# Mutating a minibinder against a bacterial nucleotidyl transferase domain protein

The target is a bacterial polymerase nucleotidyl transferase domain-containing protein.

Target sequence: MIRRILATHLPDAEVIAYGSRVTGTAHQGSDLDLVARNRQNPLLPAGNLGAVREAFSESNLPILVDIQDWSRIPDSFREEIERTGVVVFP

Starting minibinder: MRLRIRAEYEGRRFTVEVWVEREGPRRMFVSFFLLNATPEAQRARRHLRDMAYRAEREGLAPAFRDPEDFVRYLFERAGVEGEIIRQ

A model of the two together, with the target as the first chain:
């Protein structure tokens, strides 16, 4: 379900998971924290994240999914994601 | 900047790391990271994110000179007790 939504709305982006689900502190109900990164130029918008968030909301996912755009996060946050993140949609 | 905050919500204490940085005159970037994702901490984080989205929608970033004050505002609005850990 999540992969289908990402493929539909963000075909030109890779998606990276970060936060508790990649650091080993997650539990079954933990949020899924994602960032989308434009493959061609990471400083360009990854796509229509509003449409993605709406699709997540409509899909009855069992957990909350948060997604941010790589182009809109600060360099210090990018460095943390590069150090600890896991690509989940290449 | 990265802040470490000793927080309390629904009778539980936990630590929140906050990534806060002004991104232009009209935007304050903020993200919350839990060191221990207990259910109480997750509910607090959701409230904090809700307040951050509201603040962005209402264009409140210009009202805050100091990013630390913006973070304190978000905790107050979310109903989450928090104290910035210096050092």
């Amino acid at each position: 379900m999540i992969r289908r939504i990402l493929a539909t709305h963000l075909p030109d982006a890779e998606v990276i998971a970060y936060g508790s689900r990649v650091t080993g502190t997650a539990h079954q109900g933990s949020d899924l924290d994602l960032v989308a990164r434009n493959r061609q130029n990471p400083l360009l918008p990854a796509g229509n994240l509003g449409a993605v968030r709406e699709a997540f909301s409509e899909s009855n996912l069992p957990i909350l999914v948060d997604i941010q755009d790589w182009s809109r996060i600060p360099d210090s946050f990018r460095e943390e994601i590069e150090r600890t993140g896991v690509v989940v949609f290449p | 900047m990265r802040l470490r905050i000793r927080a309390e919500y629904e009778g539980r204490r936990f630590t929140v790391e906050v990534w806060v940085e002004r991104e232009g005159p009209r935007r304050m970037f903020v993200s919350f990271f839990l060191l221990n994702a207990t259910p109480e901490a997750q509910r607090a984080r959701r409230h904090l994110r809700d307040m951050a989205y509201r603040a962005e929608r209402e264009g409140l970033a210009p009202a805050f000179r100091d990013p630390e004050d913006f973070v304190r505002y978000l905790f107050e609005r979310a109903g989450v007790e928090g104290e910035i850990i210096r050092q």

Every structure and every change in binding described here is a computed prediction, not a measurement.

## Step 1: L34M/L35I

What happens when two neighboring leucines on the binder's third strand become methionine and isoleucine?

Result: L34M/L35I ranks about level with the starting design, which remains the reference, the best design so far. Neither version can be placed on the target with confidence, so there are no contacts to compare.

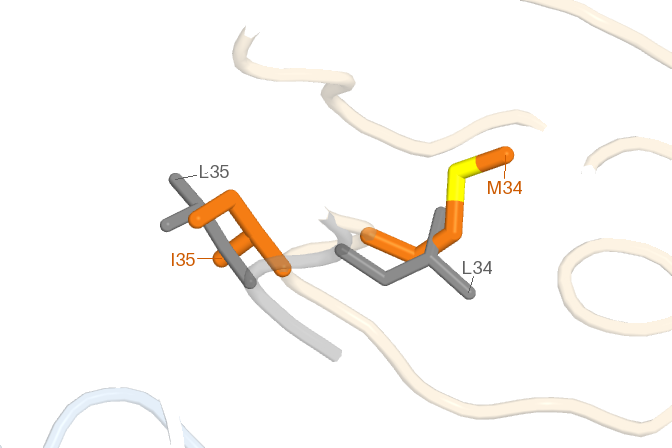
L34M/L35I, with old side chains in gray and new ones in orange; target residues, blue in close-ups, are too distant to appear. The close-ups each come from a single predicted structure, whose polar contacts are dashed; the description keeps to bonds found in a majority of the models.

## Step 2: W19F/F29M

What about a smaller ring on the second strand and a flexible methionine on the third?

Result: W19F/F29M outperforms the reference in silico and takes its place. The binder now has a well-defined pose, with F19 against target P74, S76, F77 and E80, and M29 against target R72, I73 and P74. The trimmer nonpolar side chains may fit more easily around this proline, though neither mutation can be credited alone.

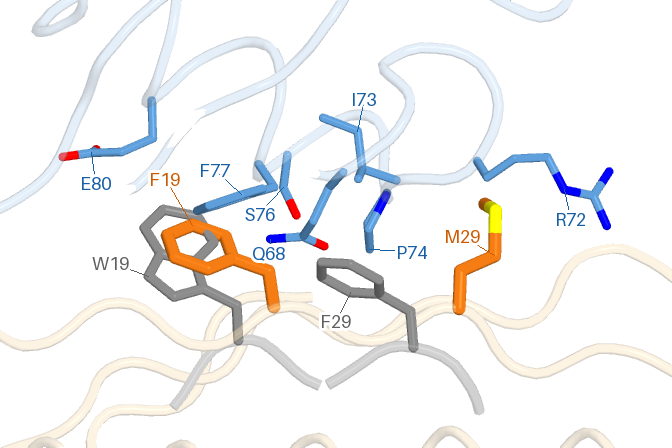
W19F/F29M beside target R72, I73, P74, S76, F77 and E80.

## Step 3: F19M/F33L

How does the binder respond when two strand phenylalanines give up their rings?

Result: F19M/F33L ranks far worse. The pose becomes uncertain, whereas the reference rests F33 on target Y18 and F77, and F19 also on F77. Removing both aromatic partners of that target ring may be too much, but this pair does not separate their roles.

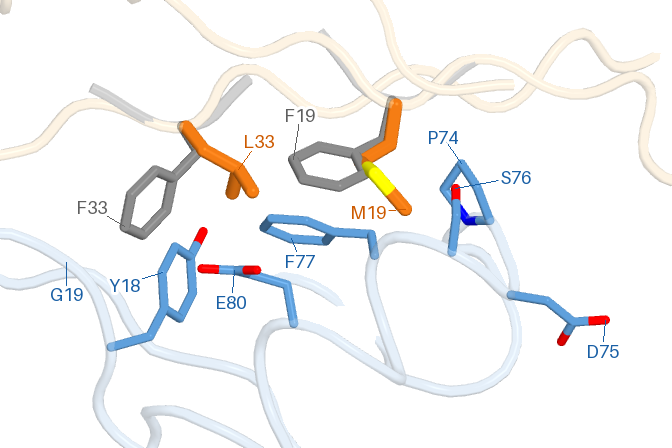
F19M/F33L overlaid on the earlier pose, near target Y18, P74, F77 and E80.

## Step 4: S31R/A37P

What do an arginine on the third strand and a proline in the following loop do?

Result: S31R/A37P underperforms badly in silico. No reliable placement emerges. In the reference, binder S31 hydrogen-bonds to target Q68 and touches F77, while the A37 backbone bonds to target H27. Arginine may crowd the first site, and proline, rigid and lacking an amide hydrogen, may disturb the second.

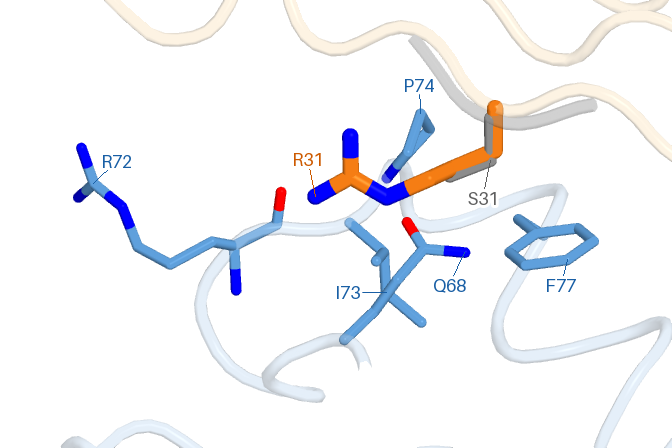
S31R overlaid on the earlier pose, near target Q68, I73 and F77.

## Step 5: S31V

How does a nonpolar valine compare with serine at binder position 31?

Result: S31V leaves the ranking essentially unchanged and is not kept. Valine gives up the hydrogen bond to target Q68 but touches I73 as well as F77. Elsewhere, binder Y53 gains contact with target R53 and a hydrogen bond to D66, while binder F33 leaves target F77. The gains and losses seem to cancel.

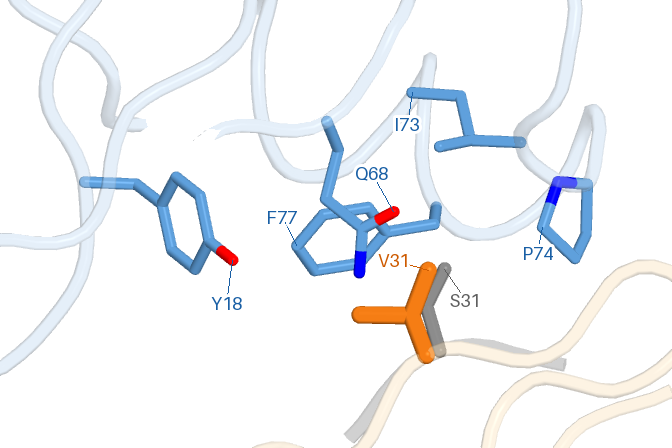
S31V among target Y18, Q68, I73 and F77.

## Step 6: F33L

What does leucine at binder position 33 do on its own?

Result: F33L ranks better and becomes the reference. Leucine keeps the contact with target Y18 and trades F77 for E80. Hydrogen bonds from binder S31 to target Q68 and binder Q42 to target S30 disappear, so a better fit may outweigh them. This also suggests that the trouble in step 3 comes from F19M, alone or in combination.

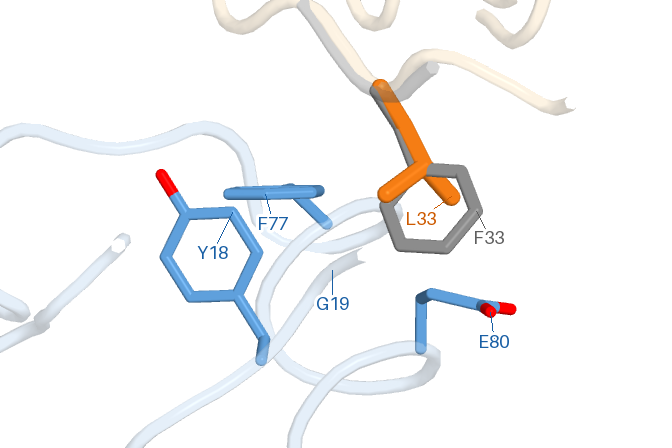
F33L with target Y18, G19, F77 and E80.

## Step 7: E21V/L33S

What if one strand position turns nonpolar while another turns polar?

Result: E21V/L33S ranks much worse than the reference. The binder no longer docks convincingly. Valine cannot make the hydrogen bonds that E21 forms with the backbone of target D75 and S76 and with the S76 side chain. Serine offers little to replace leucine's packing against target Y18 and E80. Either loss could matter.

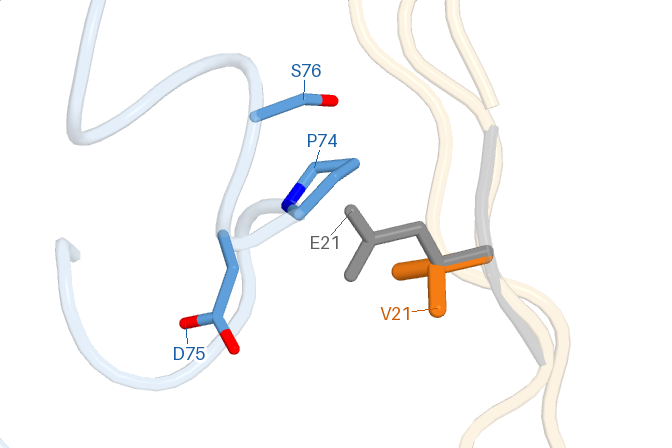
E21V overlaid on the earlier pose, by target P74, D75 and S76.

## Step 8: V20Q/E21M/R45G

How do two second-strand mutations combine with a glycine in the binder's first helix?

Result: V20Q/E21M/R45G underperforms by a wide margin in silico. Its pose is unresolved. Binder V20 only grazes target P74 in the reference, but R45 forms salt bridges with target D31 and D33. Removing that charge together with the hydrogen-bonding carboxylate of E21 plausibly releases two separate anchors.

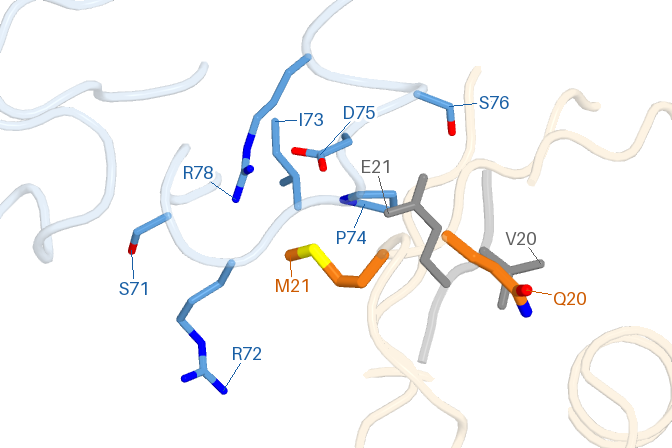
V20Q/E21M overlaid on the earlier pose, around target P74, D75 and S76.

## Step 9: V20M/A37S

What comes of a longer side chain on the second strand and a hydroxyl in the loop?

Result: V20M/A37S ranks far worse. Methionine, like valine, just brushes target P74. Binder S37 makes a backbone hydrogen bond to target H27, replacing alanine's faint contacts with S20, H27 and S30. The cost may lie in the helix: binder Q42 loses its contact with target S30 and its bond to the D31 backbone, and binder R46 leaves target L64.

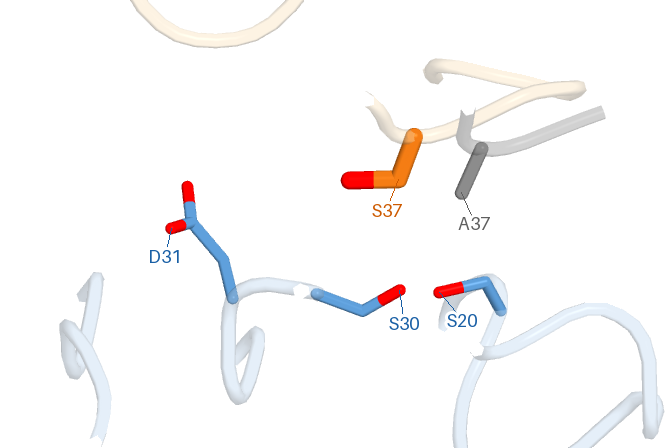
A37S near target S20, S30 and D31.

## Step 10: F19P/E21Y

How does the second strand take to a proline and a tyrosine?

Result: In silico, F19P/E21Y heavily underperforms the reference. There is no trustworthy pose to inspect. Proline removes the ring that lies on target P74 and F77, and it generally disrupts strand pairing. Tyrosine is probably a poor substitute for glutamate against the backbone of target D75 and S76.

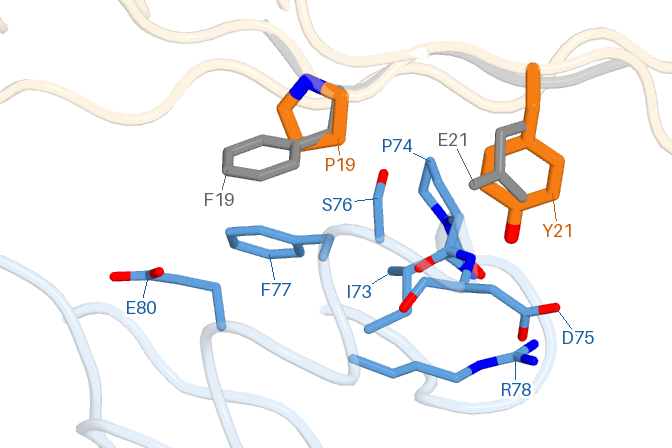
F19P/E21Y overlaid on the earlier pose, with target P74, D75, S76, F77 and E80.

## Step 11: A37M

What happens when the loop alanine grows into methionine?

Result: A37M ranks far worse. Where alanine makes only light contact, methionine lies against target S20 and S30 and forms a backbone hydrogen bond to H27. These added contacts do not explain the drop, a reminder that touching more of the target need not improve predicted binding.

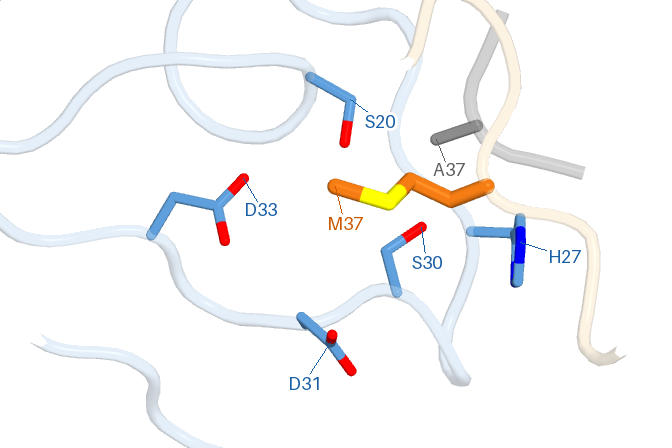
A37M among target S20, H27, S30, D31 and D33.

## Step 12: L33F/Q42M/R46E

What follows from restoring F33 while placing methionine and glutamate in the first helix?

Result: L33F/Q42M/R46E underperforms sharply in silico. Its placement is doubtful. R46E turns a salt-bridge partner of target D31 into a like charge, and Q42M removes the amide that bonds to the D31 backbone. Earlier references dock with F33, so the helix mutations are the likelier cause of the lost pose.

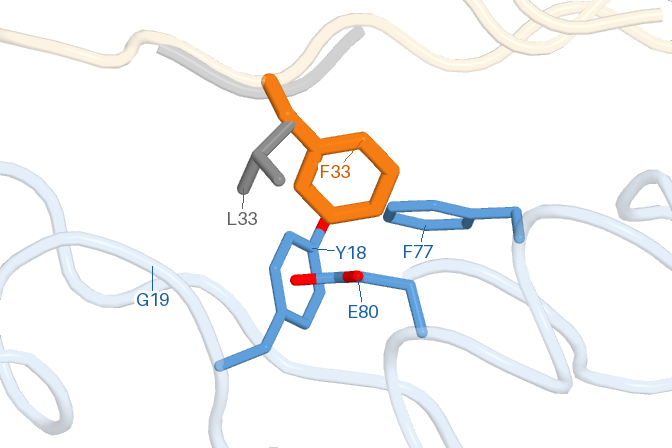
L33F overlaid on the earlier pose, beside target Y18, F77 and E80.

## Step 13: F19V/E21H

How do valine and histidine fare at binder positions 19 and 21?

Result: With F19V/E21H, the design ranks much worse. The binder adopts a different pose, with V19 on target Q68 and R72, and H21 touching and hydrogen-bonding to R72. Both positions abandon their contacts between target P74 and E80, which suggests that F19 and E21 help set the binder's orientation.

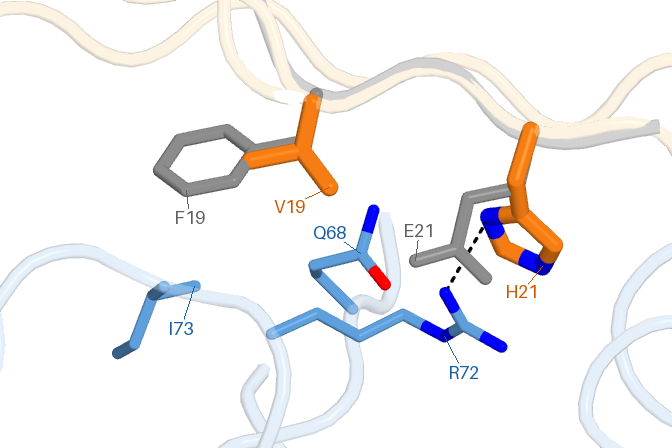
F19V/E21H with target Q68, R72 and I73, the old binder overlaid on the new pose.

## Step 14: S31E/A37T/Q42T

What about an acid on the third strand and threonines in the loop and helix?

Result: S31E/A37T/Q42T ranks worse. Binder E31 still touches target F77, and T37 gains hydrogen bonds with target H27 and D31. T42 bonds to target D31 and touches L64, replacing glutamine's contacts with S30 and the D31 backbone. However, binder R46 loses both its D31 salt bridge and its L64 contact, and L33 leaves target E80. Those losses may outweigh the new bonds.

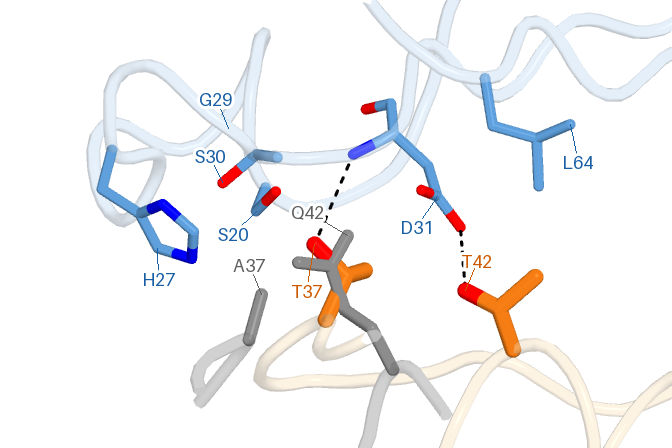
A37T/Q42T near target H27, S30, D31 and L64.

## Step 15: M28I/N36H/Q42D

What about isoleucine on the third strand, histidine in the loop and aspartate in the helix?

Result: M28I/N36H/Q42D outperforms the reference in silico, and all three mutations carry forward. Binder D42 hydrogen-bonds to target H27 instead of the D31 backbone, despite sitting near the like charge of D31. Position 28 has no lasting target contact before or after. H36 now skims target T25, and binder L35 gains a backbone hydrogen bond to it. The links to T25 and H27 may explain the gain, though no single mutation is isolated.

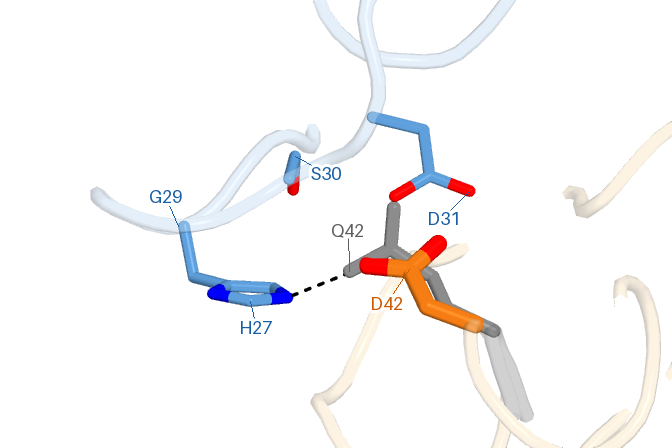
Q42D with target H27, G29, S30 and D31.

## Step 16: M29Y

How does tyrosine compare with methionine on the third strand?

Result: M29Y underperforms in silico. Tyrosine keeps target I73 and P74, loses R72 and hydrogen-bonds to Q68. Binder S31 and D42 also gain hydrogen bonds, but F19 slips off target P74, E21 loses its bond to the target D75 backbone, and binder E17 nears the like charge of target E80. The rigid ring may unsettle neighbors that methionine accommodates.

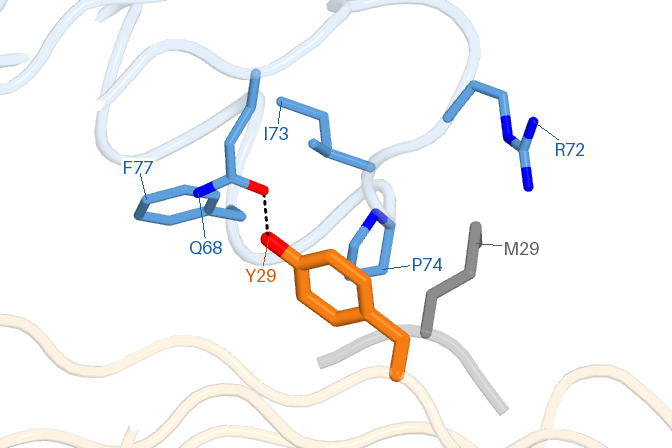
M29Y beside target Q68, R72, I73, P74 and F77.

## Step 17: A37S

What does serine at binder position 37 do alone, in the current loop?

Result: A37S ranks better and is the new reference. Serine retains alanine's backbone-to-backbone hydrogen bond with target T25 and adds a bond to target S30, while binder D42 stops touching target D31. In step 9, the same mutation comes with V20M and its backbone bonds to H27 instead. The value of this small hydroxyl therefore appears to depend on its surroundings.

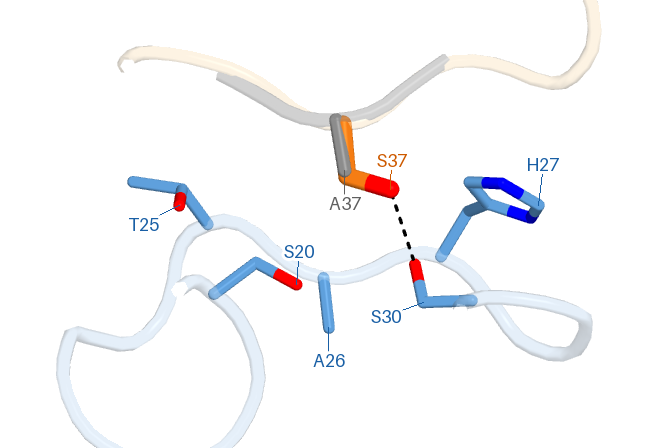
A37S among target S20, T25, A26, H27 and S30.

## Step 18: R46G

What happens when a helix arginine becomes glycine?

Result: R46G ranks far worse. The salt bridge to target D31 and the contact with L64 both vanish, and a new bond from binder S37 to target H27 does not compensate. Arginine likely suits this spot because it offers a charged tip and a long stem for packing. Glycine may also loosen the helix.

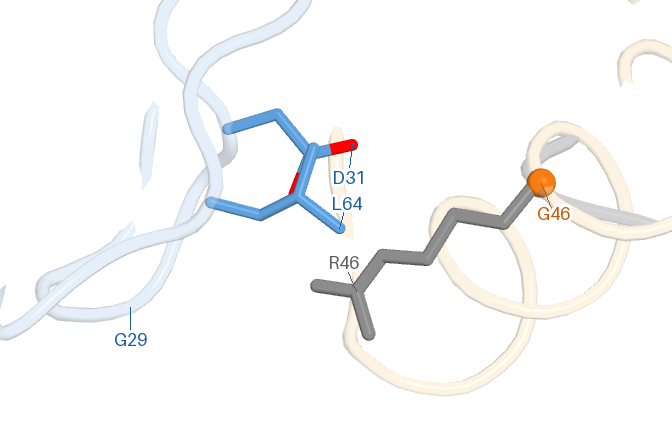
R46G near target G29, D31 and L64.

## Step 19: P39S

How does serine compare with proline early in the first helix?

Result: P39S ties with the reference, roughly speaking, and is not adopted. Proline rests against target H27, which serine scarcely reaches. Binder D42 swaps its H27 hydrogen bond for one to the target D31 backbone and touches D31 again, apparently an even exchange.

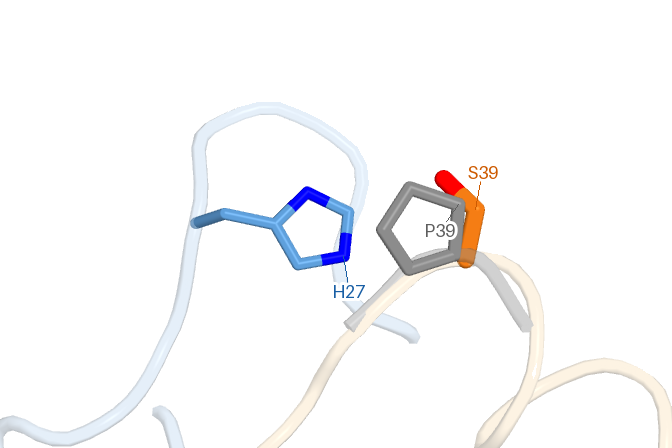
P39S beside target H27.

## The resulting design

The best design is the reference from step 17. It carries W19F/M28I/F29M/F33L/N36H/A37S/Q42D, ranks far better than the start and has a confidently predicted interface.

Final sequence: MRLRIRAEYEGRRFTVEVFVEREGPRRIMVSFLLLHSTPEADRARRHLRDMAYRAEREGLAPAFRDPEDFVRYLFERAGVEGEIIRQ

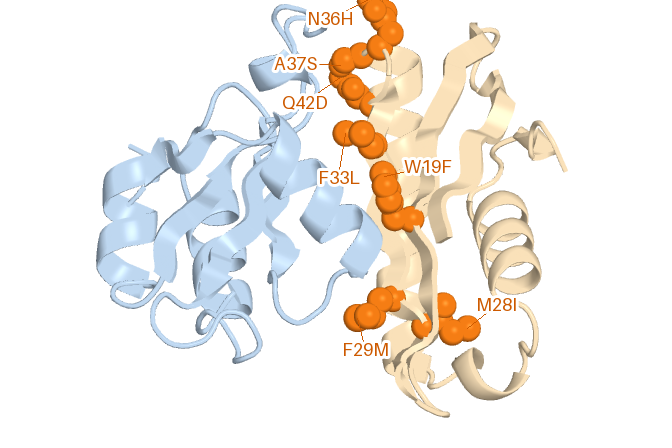
The final complex, with the target in pale blue, the binder in pale orange and side chains that differ from the start as orange spheres.

## What this target wants from a binder

On the binder's strands, the predictions favor nonpolar side chains of carefully matched size: phenylalanine at 19 over target P74 and F77, flexible methionine at 29 along target R72 to P74, and leucine at 33 against target Y18 and E80. Position 31 accepts serine or valine. Glutamate at 21 bonds to the target D75 backbone, and every variant replacing it ranks far worse, although always alongside other mutations.

On the first helix, the predictions favor positive charge facing the target's aspartates. Binder R45 pairs with D31 and D33, R46 with D31, and R49 with D33 and D66, though only R46 is tested alone. Binder R2 and E56 add untested salt bridges to target E80 and R72, respectively. Near the target loop from T25 to S30, short polar side chains do well together, with binder S37 bonding to S30 and D42 to H27.

The predictions argue against removing or reversing the charges at 45 and 46, replacing F19 and E21 together, and placing tyrosine at 29 or methionine at 37. An added contact tends to be favored only when the established strand packing and helix salt bridges survive it.